# Tuning a nanobody against a RelE/ParE family toxin

A valine on one helix of the target sits among four side chains of the starting binder. The target is a type II toxin-antitoxin system RelE/ParE family toxin from Planomonospora, and the binder is a nanobody (VHH).

Target sequence: MARYTVFLDHEAALAASAMPDRVLKEIVSVLGTLAEDPYPGSDMLDPEGPQTERLVVGESVVMTLVINESAHEINVLGVIWTG

Starting nanobody: EVQLVESGGGVVQPGGSLRLSCVASRITSSLDLMAWYRQTPGNQRDWLATILDGIFVIYADSVKGRFTVSRDNAKNTVYLQMNSLRPEDTALYYCRDLQDGYWGQGTLVTVSS

Predicted starting complex, target first:
Amino acid sequence: MARYTVFLDHEAALAASAMPDRVLKEIVSVLGTLAEDPYPGSDMLDPEGPQTERLVVGESVVMTLVINESAHEINVLGVIWTG
Amino acid sequence: EVQLVESGGGVVQPGGSLRLSCVASRITSSLDLMAWYRQTPGNQRDWLATILDGIFVIYADSVKGRFTVSRDNAKNTVYLQMNSLRPEDTALYYCRDLQDGYWGQGTLVTVSS
Repeated sequence: MARYTVFLDHEAALAASAMPDRVLKEIVSVLGTLAEDPYPGSDMLDPEGPQTERLVVGESVVMTLVINESAHEINVLGVIWTG
Repeated sequence: EVQLVESGGGVVQPGGSLRLSCVASRITSSLDLMAWYRQTPGNQRDWLATILDGIFVIYADSVKGRFTVSRDNAKNTVYLQMNSLRPEDTALYYCRDLQDGYWGQGTLVTVSS
């Protein structure tokens, strides 16, 4: 099964550029797992919204994702380092 | 101590292509978690892409469809293939070993007519 291709939106990429190495490692590790199947490891961003909009709460980060099923892509819209 | 050496930079016209290489010197890095960054004068280094375990790649949206990262295990090298280059891609390009925090010295890419 092919993994999803993962892209960081401009705002998310700016955030990633400024993060400590340990936080960036967590981001990459979490996204690597989600790239295999993004639904079990995430929550719907809005229970009344589309299933393809996801929220990921990690140990040090919170990420928002949009899944493009036709392109087999995950787009990371935001990354917040929670400390 | 690991040293990373980037190469492949040069002057290219808009729309052109370049392939950058990042090779680990004397001490073999695992290359399991490698990233590409670029920097223009007066600005911080911008993250472009990260390759995990040689197969999973995450890209900044700004390079989507234009840049591709790969690894050649036999050559202990990570590549950045850059296509459809634009003047705004002009920068000093760095590879980084995110596992151990090492940086390369950079290779200059200039996109100009």

Residues are numbered sequentially along each chain, not by an antibody scheme. All structures and binding changes here are computed predictions, unconfirmed by measurement.

That valine is the target's Val28, touched by the binder's Leu33, Thr50, Leu52 and Ile58. Its helix offers charged Asp21 and Lys25 to the binder's CDR3 loop, and nonpolar Leu31, Gly32 and Ala35 to CDR2. Alongside, the binder's Tyr59 and Asp61 form backbone hydrogen bonds with the target strand running from Val6 to Leu8. Each round makes one or more swaps in the parent, the best design so far.

## Round 1: L52W

Judged against the parent, the L52W variant's predicted hold on the target is far looser. The binder's Leu52, in CDR2, rests on the target's Val28. With tryptophan there, no reliable binding arrangement emerges, so the large ring may not fit against the helix. The parent stays.

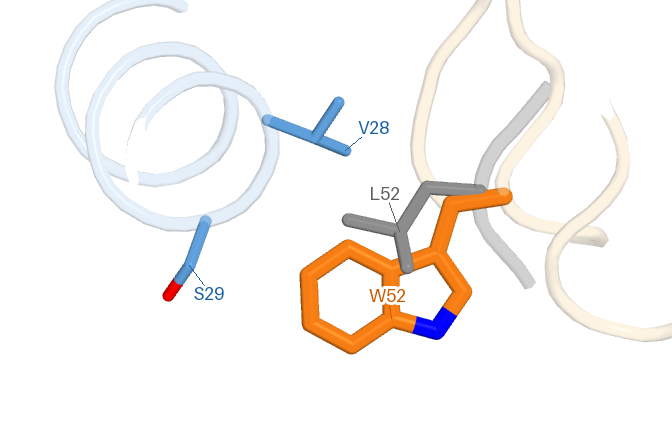
L52W near the target's Val28 and Ser29, with the old side chain gray, the new one orange and target residues blue. Here and below, any dashes link polar atoms that lie close in one sampled model; the text counts only contacts that most of the models share.

## Round 2: F56G

In silico, F56G sends affinity sharply down. The binder's Phe56, also in CDR2, spans the target's Val6, Leu31, Gly32 and Ala35. Glycine removes the whole side chain, probably leaving that patch uncovered, and the variant cannot be placed with confidence. The swap is dropped.

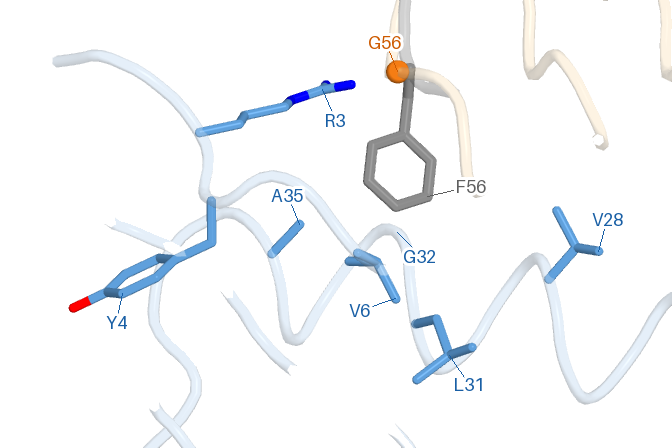
F56G, laid onto the parent's pose, near the target's Val6, Leu31, Gly32 and Ala35.

## Round 3: F56D

Given F56D, the variant is expected to fall short of the parent in binding. Again the pose is uncertain. Aspartate is short and charged, and likely a poor substitute for a ring on this nonpolar surface. Phe56 stays.

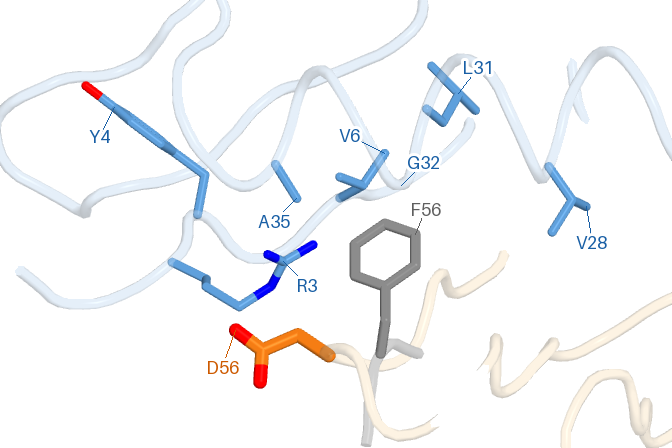
F56D beside the target's Val6, Leu31, Gly32 and Ala35.

## Round 4: I55V

The I55V variant's modelled grip is firmer than the parent's. Position 55 of CDR2 only grazes the target's Arg3, with either isoleucine or the slightly smaller valine, so the contacts do not explain the gain. This variant becomes the parent.

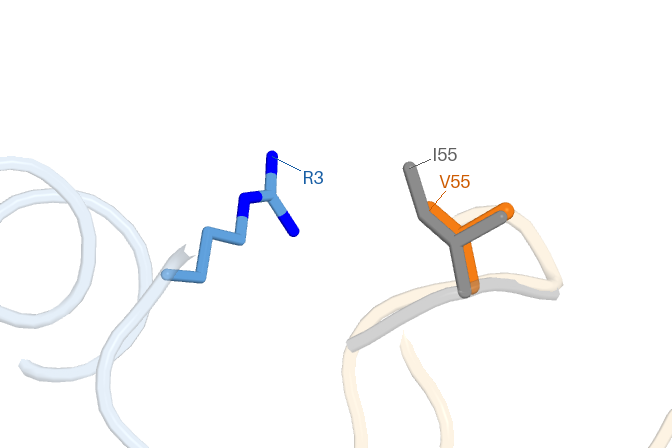
I55V next to the target's Arg3.

## Round 5: V55I+I58V+G101A

Computed affinity improves greatly with V55I+I58V+G101A. The restored Ile55 still only brushes the target's Arg3. In CDR2, Val58 keeps the target's Val6 and Leu31 but no longer reaches Val28. In CDR3, Ala101 lacks the faint contact glycine had with the target's Asp21.

Elsewhere, the binder's Arg96 now packs against Asp21, while its Leu33 loses Val28 and its Gln99 loses a backbone hydrogen bond to Lys25. The interface may have settled differently, but no single swap can take the credit. All three carry forward.

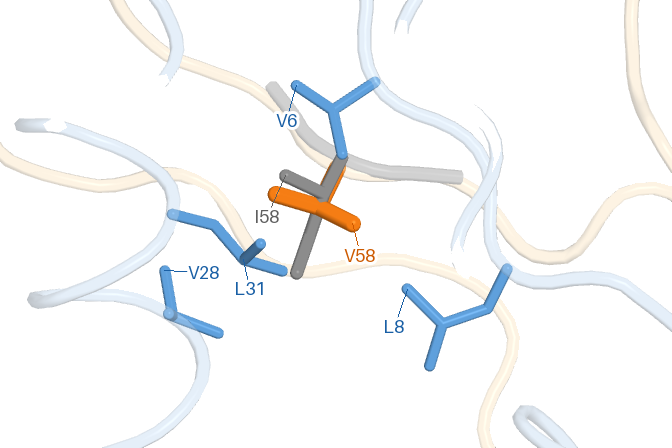
I58V among the target's Val6, Leu8, Val28 and Leu31.

## Round 6: Q99D

With Q99D, the variant is predicted to surpass the parent in binding. Gln99, in CDR3, hardly meets the target's Lys25, whereas aspartate forms a salt bridge with it. Pairing opposite charges is the likely source of the gain, and Asp99 joins the parent.

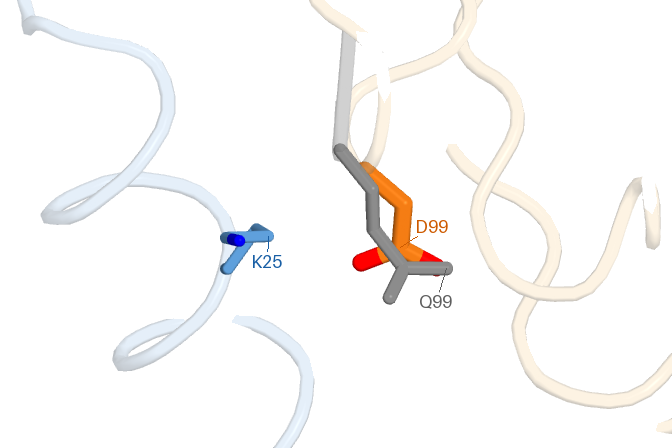
Q99D facing the target's Lys25.

## Round 7: T50L+I55Q+F56I

Next to the parent, T50L+I55Q+F56I has a much weaker predicted hold. In the parent, Thr50 touches the target's Val28, Ile55 skims Arg3, and Phe56 covers its patch, now including Val28. The variant has no dependable pose. Crowding at 50 or losing the ring at 56 could be responsible, but these CDR2 swaps cannot be separated, and none is kept.

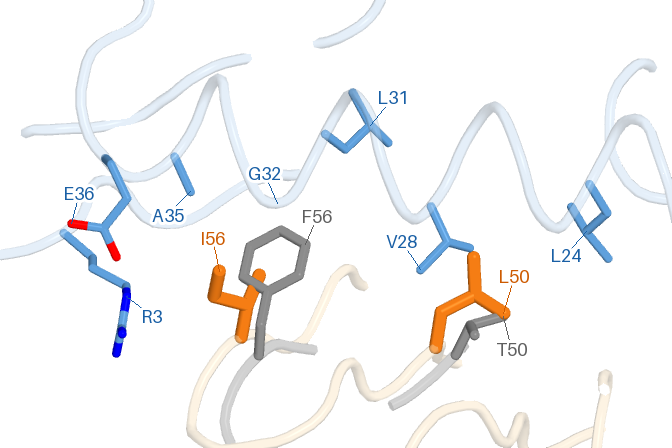
F56I and T50L near the target's Leu24, Val28, Leu31, Gly32 and Ala35.

## Round 8: D99I

Modelled affinity declines steeply with D99I. Isoleucine cannot replace the salt bridge to the target's Lys25 and finds no lasting contact of its own. The binder's Leu98 also comes off Lys25, and its framework residue Trp47 leaves the target's Ala16. Together with round 6, this suggests that the charge matters. Asp99 stays.

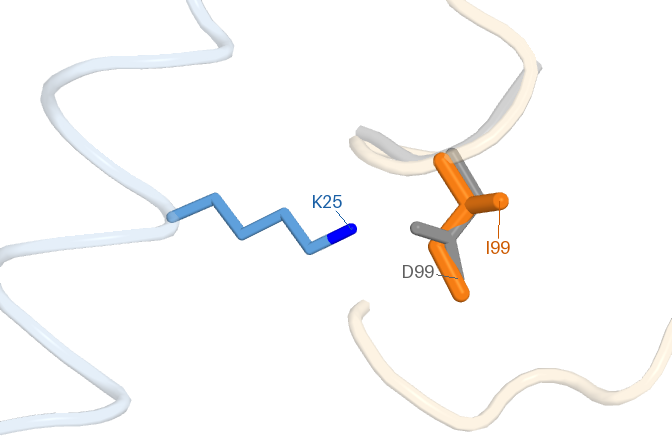
D99I beside the target's Lys25.

## Round 9: T50Y

The T50Y variant is expected to bind far less well than the parent. Tyrosine keeps threonine's contact with the target's Val28 and adds Leu24. However, the binder's Trp47 loses its packing against Ala16 and Ser17 and its backbone hydrogen bond to Ser17. The ring may wedge the surfaces apart, showing how a local gain can cost contacts nearby. Thr50 stays.

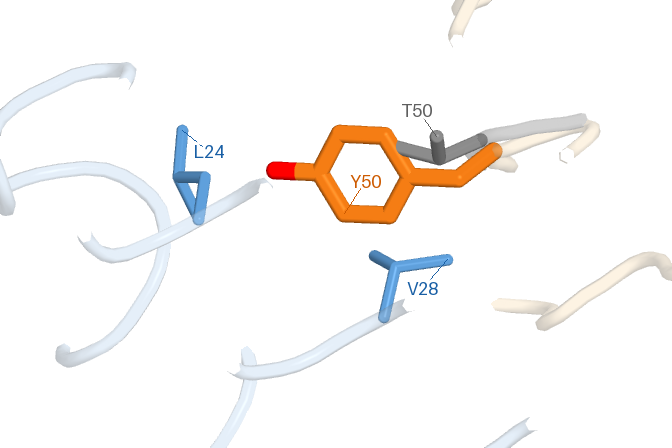
T50Y against the target's Leu24 and Val28.

## Round 10: L52D

The predicted hold of L52D is neither firmer nor looser than the parent's. Aspartate gives up leucine's contact with the target's Val28 and only grazes Arg3. Meanwhile the binder's Asp32 gains a salt bridge to Lys25, which may offset the loss. With no clear gain, the parent keeps Leu52.

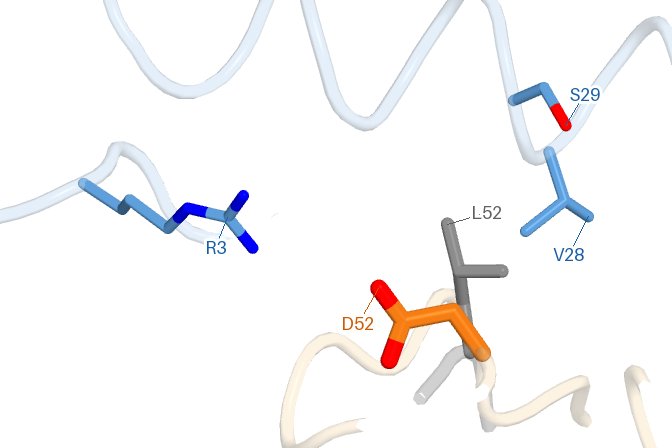
L52D near the target's Arg3, Val28 and Ser29.

## Round 11: L98F

In silico, affinity falls a long way with L98F. The binder's Leu98, in CDR3, lies against the target's Asp21, Leu24 and Lys25. Phenylalanine keeps the last two but loses Asp21, and the binder's Trp47 slips off Ala16. A broad, flat ring seems ill suited to this spot, and the swap is dropped.

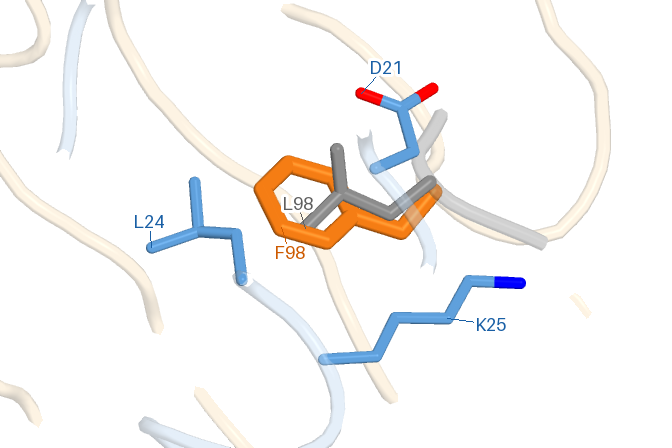
L98F among the target's Asp21, Leu24 and Lys25.

## Round 12: L98Q

Given L98Q, binding is expected to fall below the parent's. Glutamine retains only the target's Leu24, and the binder's Arg96 stops packing against Asp21. Even charged residues have carbon stretches to pack on, which leucine probably covers better than a polar amide can. Leu98 stays.

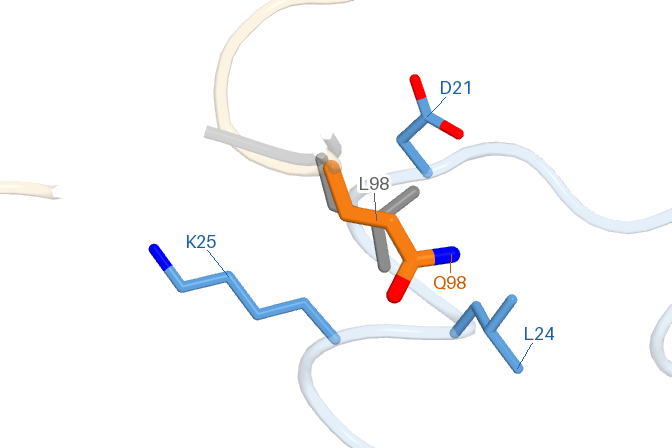
L98Q among the target's Asp21, Leu24 and Lys25.

## Round 13: F56M+L98G+A101G

Against the parent, F56M+L98G+A101G has a far looser modelled grip. Met56 keeps the target's Val6, Leu31 and Gly32 but misses Val28 and Ala35. Gly98 gives up leucine's packing and merely brushes Asp21, as position 101 does before and after. The binder's Tyr59 also loses its backbone hydrogen bond to Val6. The cost may be shared among the swaps, and the parent stands.

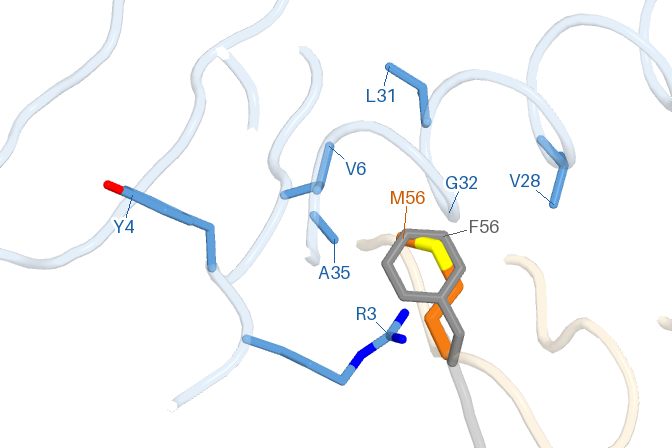
F56M over the target's Val6, Val28, Leu31, Gly32 and Ala35.

## Round 14: L33Y+F56M+L98G

Computed affinity declines with L33Y+F56M+L98G. Tyr33, in CDR1, touches the target's Lys25 and Val28, as leucine does in the parent. Met56 holds only Gly32 and Ala35, Gly98 just skims Asp21 and Lys25, and the binder's Arg96 loses its packing on Asp21. The drop is smaller than in round 13, but the variants differ at both 33 and 101, so tyrosine cannot be credited. Nothing carries forward.

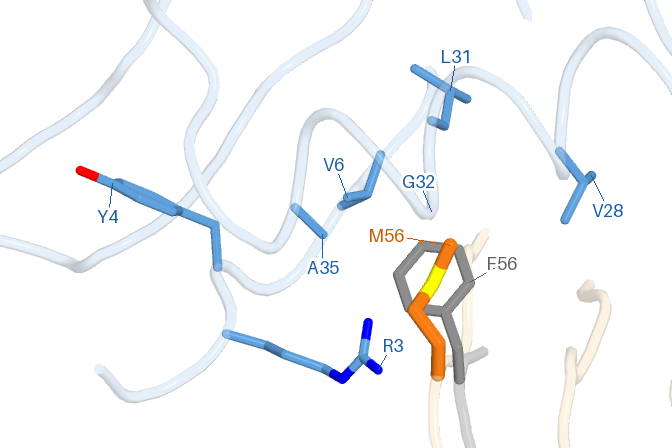
F56M near the target's Val6, Leu31, Gly32 and Ala35.

## Round 15: L52Y+V58M+D99T

With L52Y+V58M+D99T, the variant is predicted to fall far short of the parent. Tyr52 leaves the target's Val28 and finds no stable partner. Met58 keeps Val6 but trades Leu31 for Val28. Thr99 replaces the salt bridge to Lys25 with a backbone hydrogen bond. The binder's Trp47 also loses Ala16, and its Arg96 and Leu98 stop packing on Asp21. Bulk at 52 and lost charge at 99 echo earlier rounds, though neither is isolated here. The parent stays.

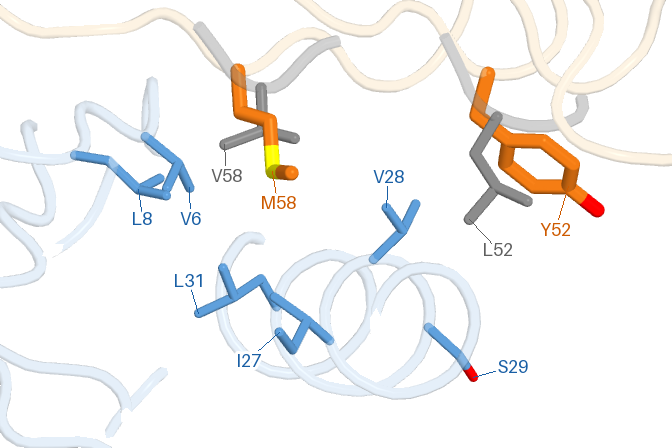
V58M and L52Y near the target's Val6, Val28, Ser29 and Leu31.

## Round 16: L98I

The L98I variant's predicted hold is looser than the parent's. Isoleucine keeps the target's Asp21 and Leu24 but misses Lys25, and the binder's Arg96 again loses its packing on Asp21. Isoleucine matches leucine in size but branches closer to the backbone, so shape appears to matter as well as hydrophobicity. Leu98 stays.

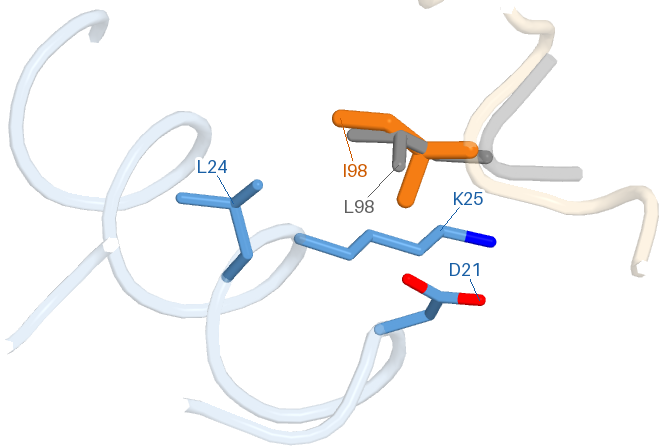
L98I among the target's Asp21, Leu24 and Lys25.

## The resulting design

The best design overall comes from round 6 and differs from the start by I58V+Q99D+G101A. Its interface is modelled with confidence, and it is predicted to bind far better than the starting nanobody.

Final nanobody: EVQLVESGGGVVQPGGSLRLSCVASRITSSLDLMAWYRQTPGNQRDWLATILDGIFVVYADSVKGRFTVSRDNAKNTVYLQMNSLRPEDTALYYCRDLDDAYWGQGTLVTVSS

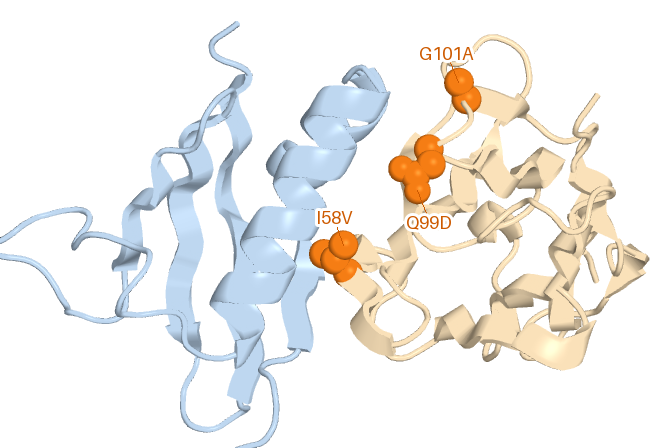
The whole final complex, with the target pale blue, the binder pale orange and side chains that differ from the start as orange spheres.

## What this target wants from a binder

At the nonpolar end of the site, the predictions favor phenylalanine at binder position 56, spread across the target's Val6, Val28, Leu31, Gly32 and Ala35. Around Val28 they favor modest side chains, with Leu33, Thr50 and Leu52 in contact, although aspartate is tolerated at 52. Val58 and Ala101 are favored as a pair, their separate contributions unknown.

At the charged end, they favor the binder's Asp99 opposite the target's Lys25. Beside it, Leu98 fits against Asp21, Leu24 and Lys25, and Arg96 forms a salt bridge to Asp21.

The modelled interface also rests on binder residues that were never swapped. Trp47 lies against the target's Leu8, Ala13, Ala16 and Ser17, Tyr59 and Asp61 bond to the strand's backbone, and Lys64 pairs with Glu73.

The predictions argue against large rings at 50, 52 or 98, glycine or aspartate at 56, and giving up the negative charge at 99. They also disfavor replacing Leu98, even with isoleucine.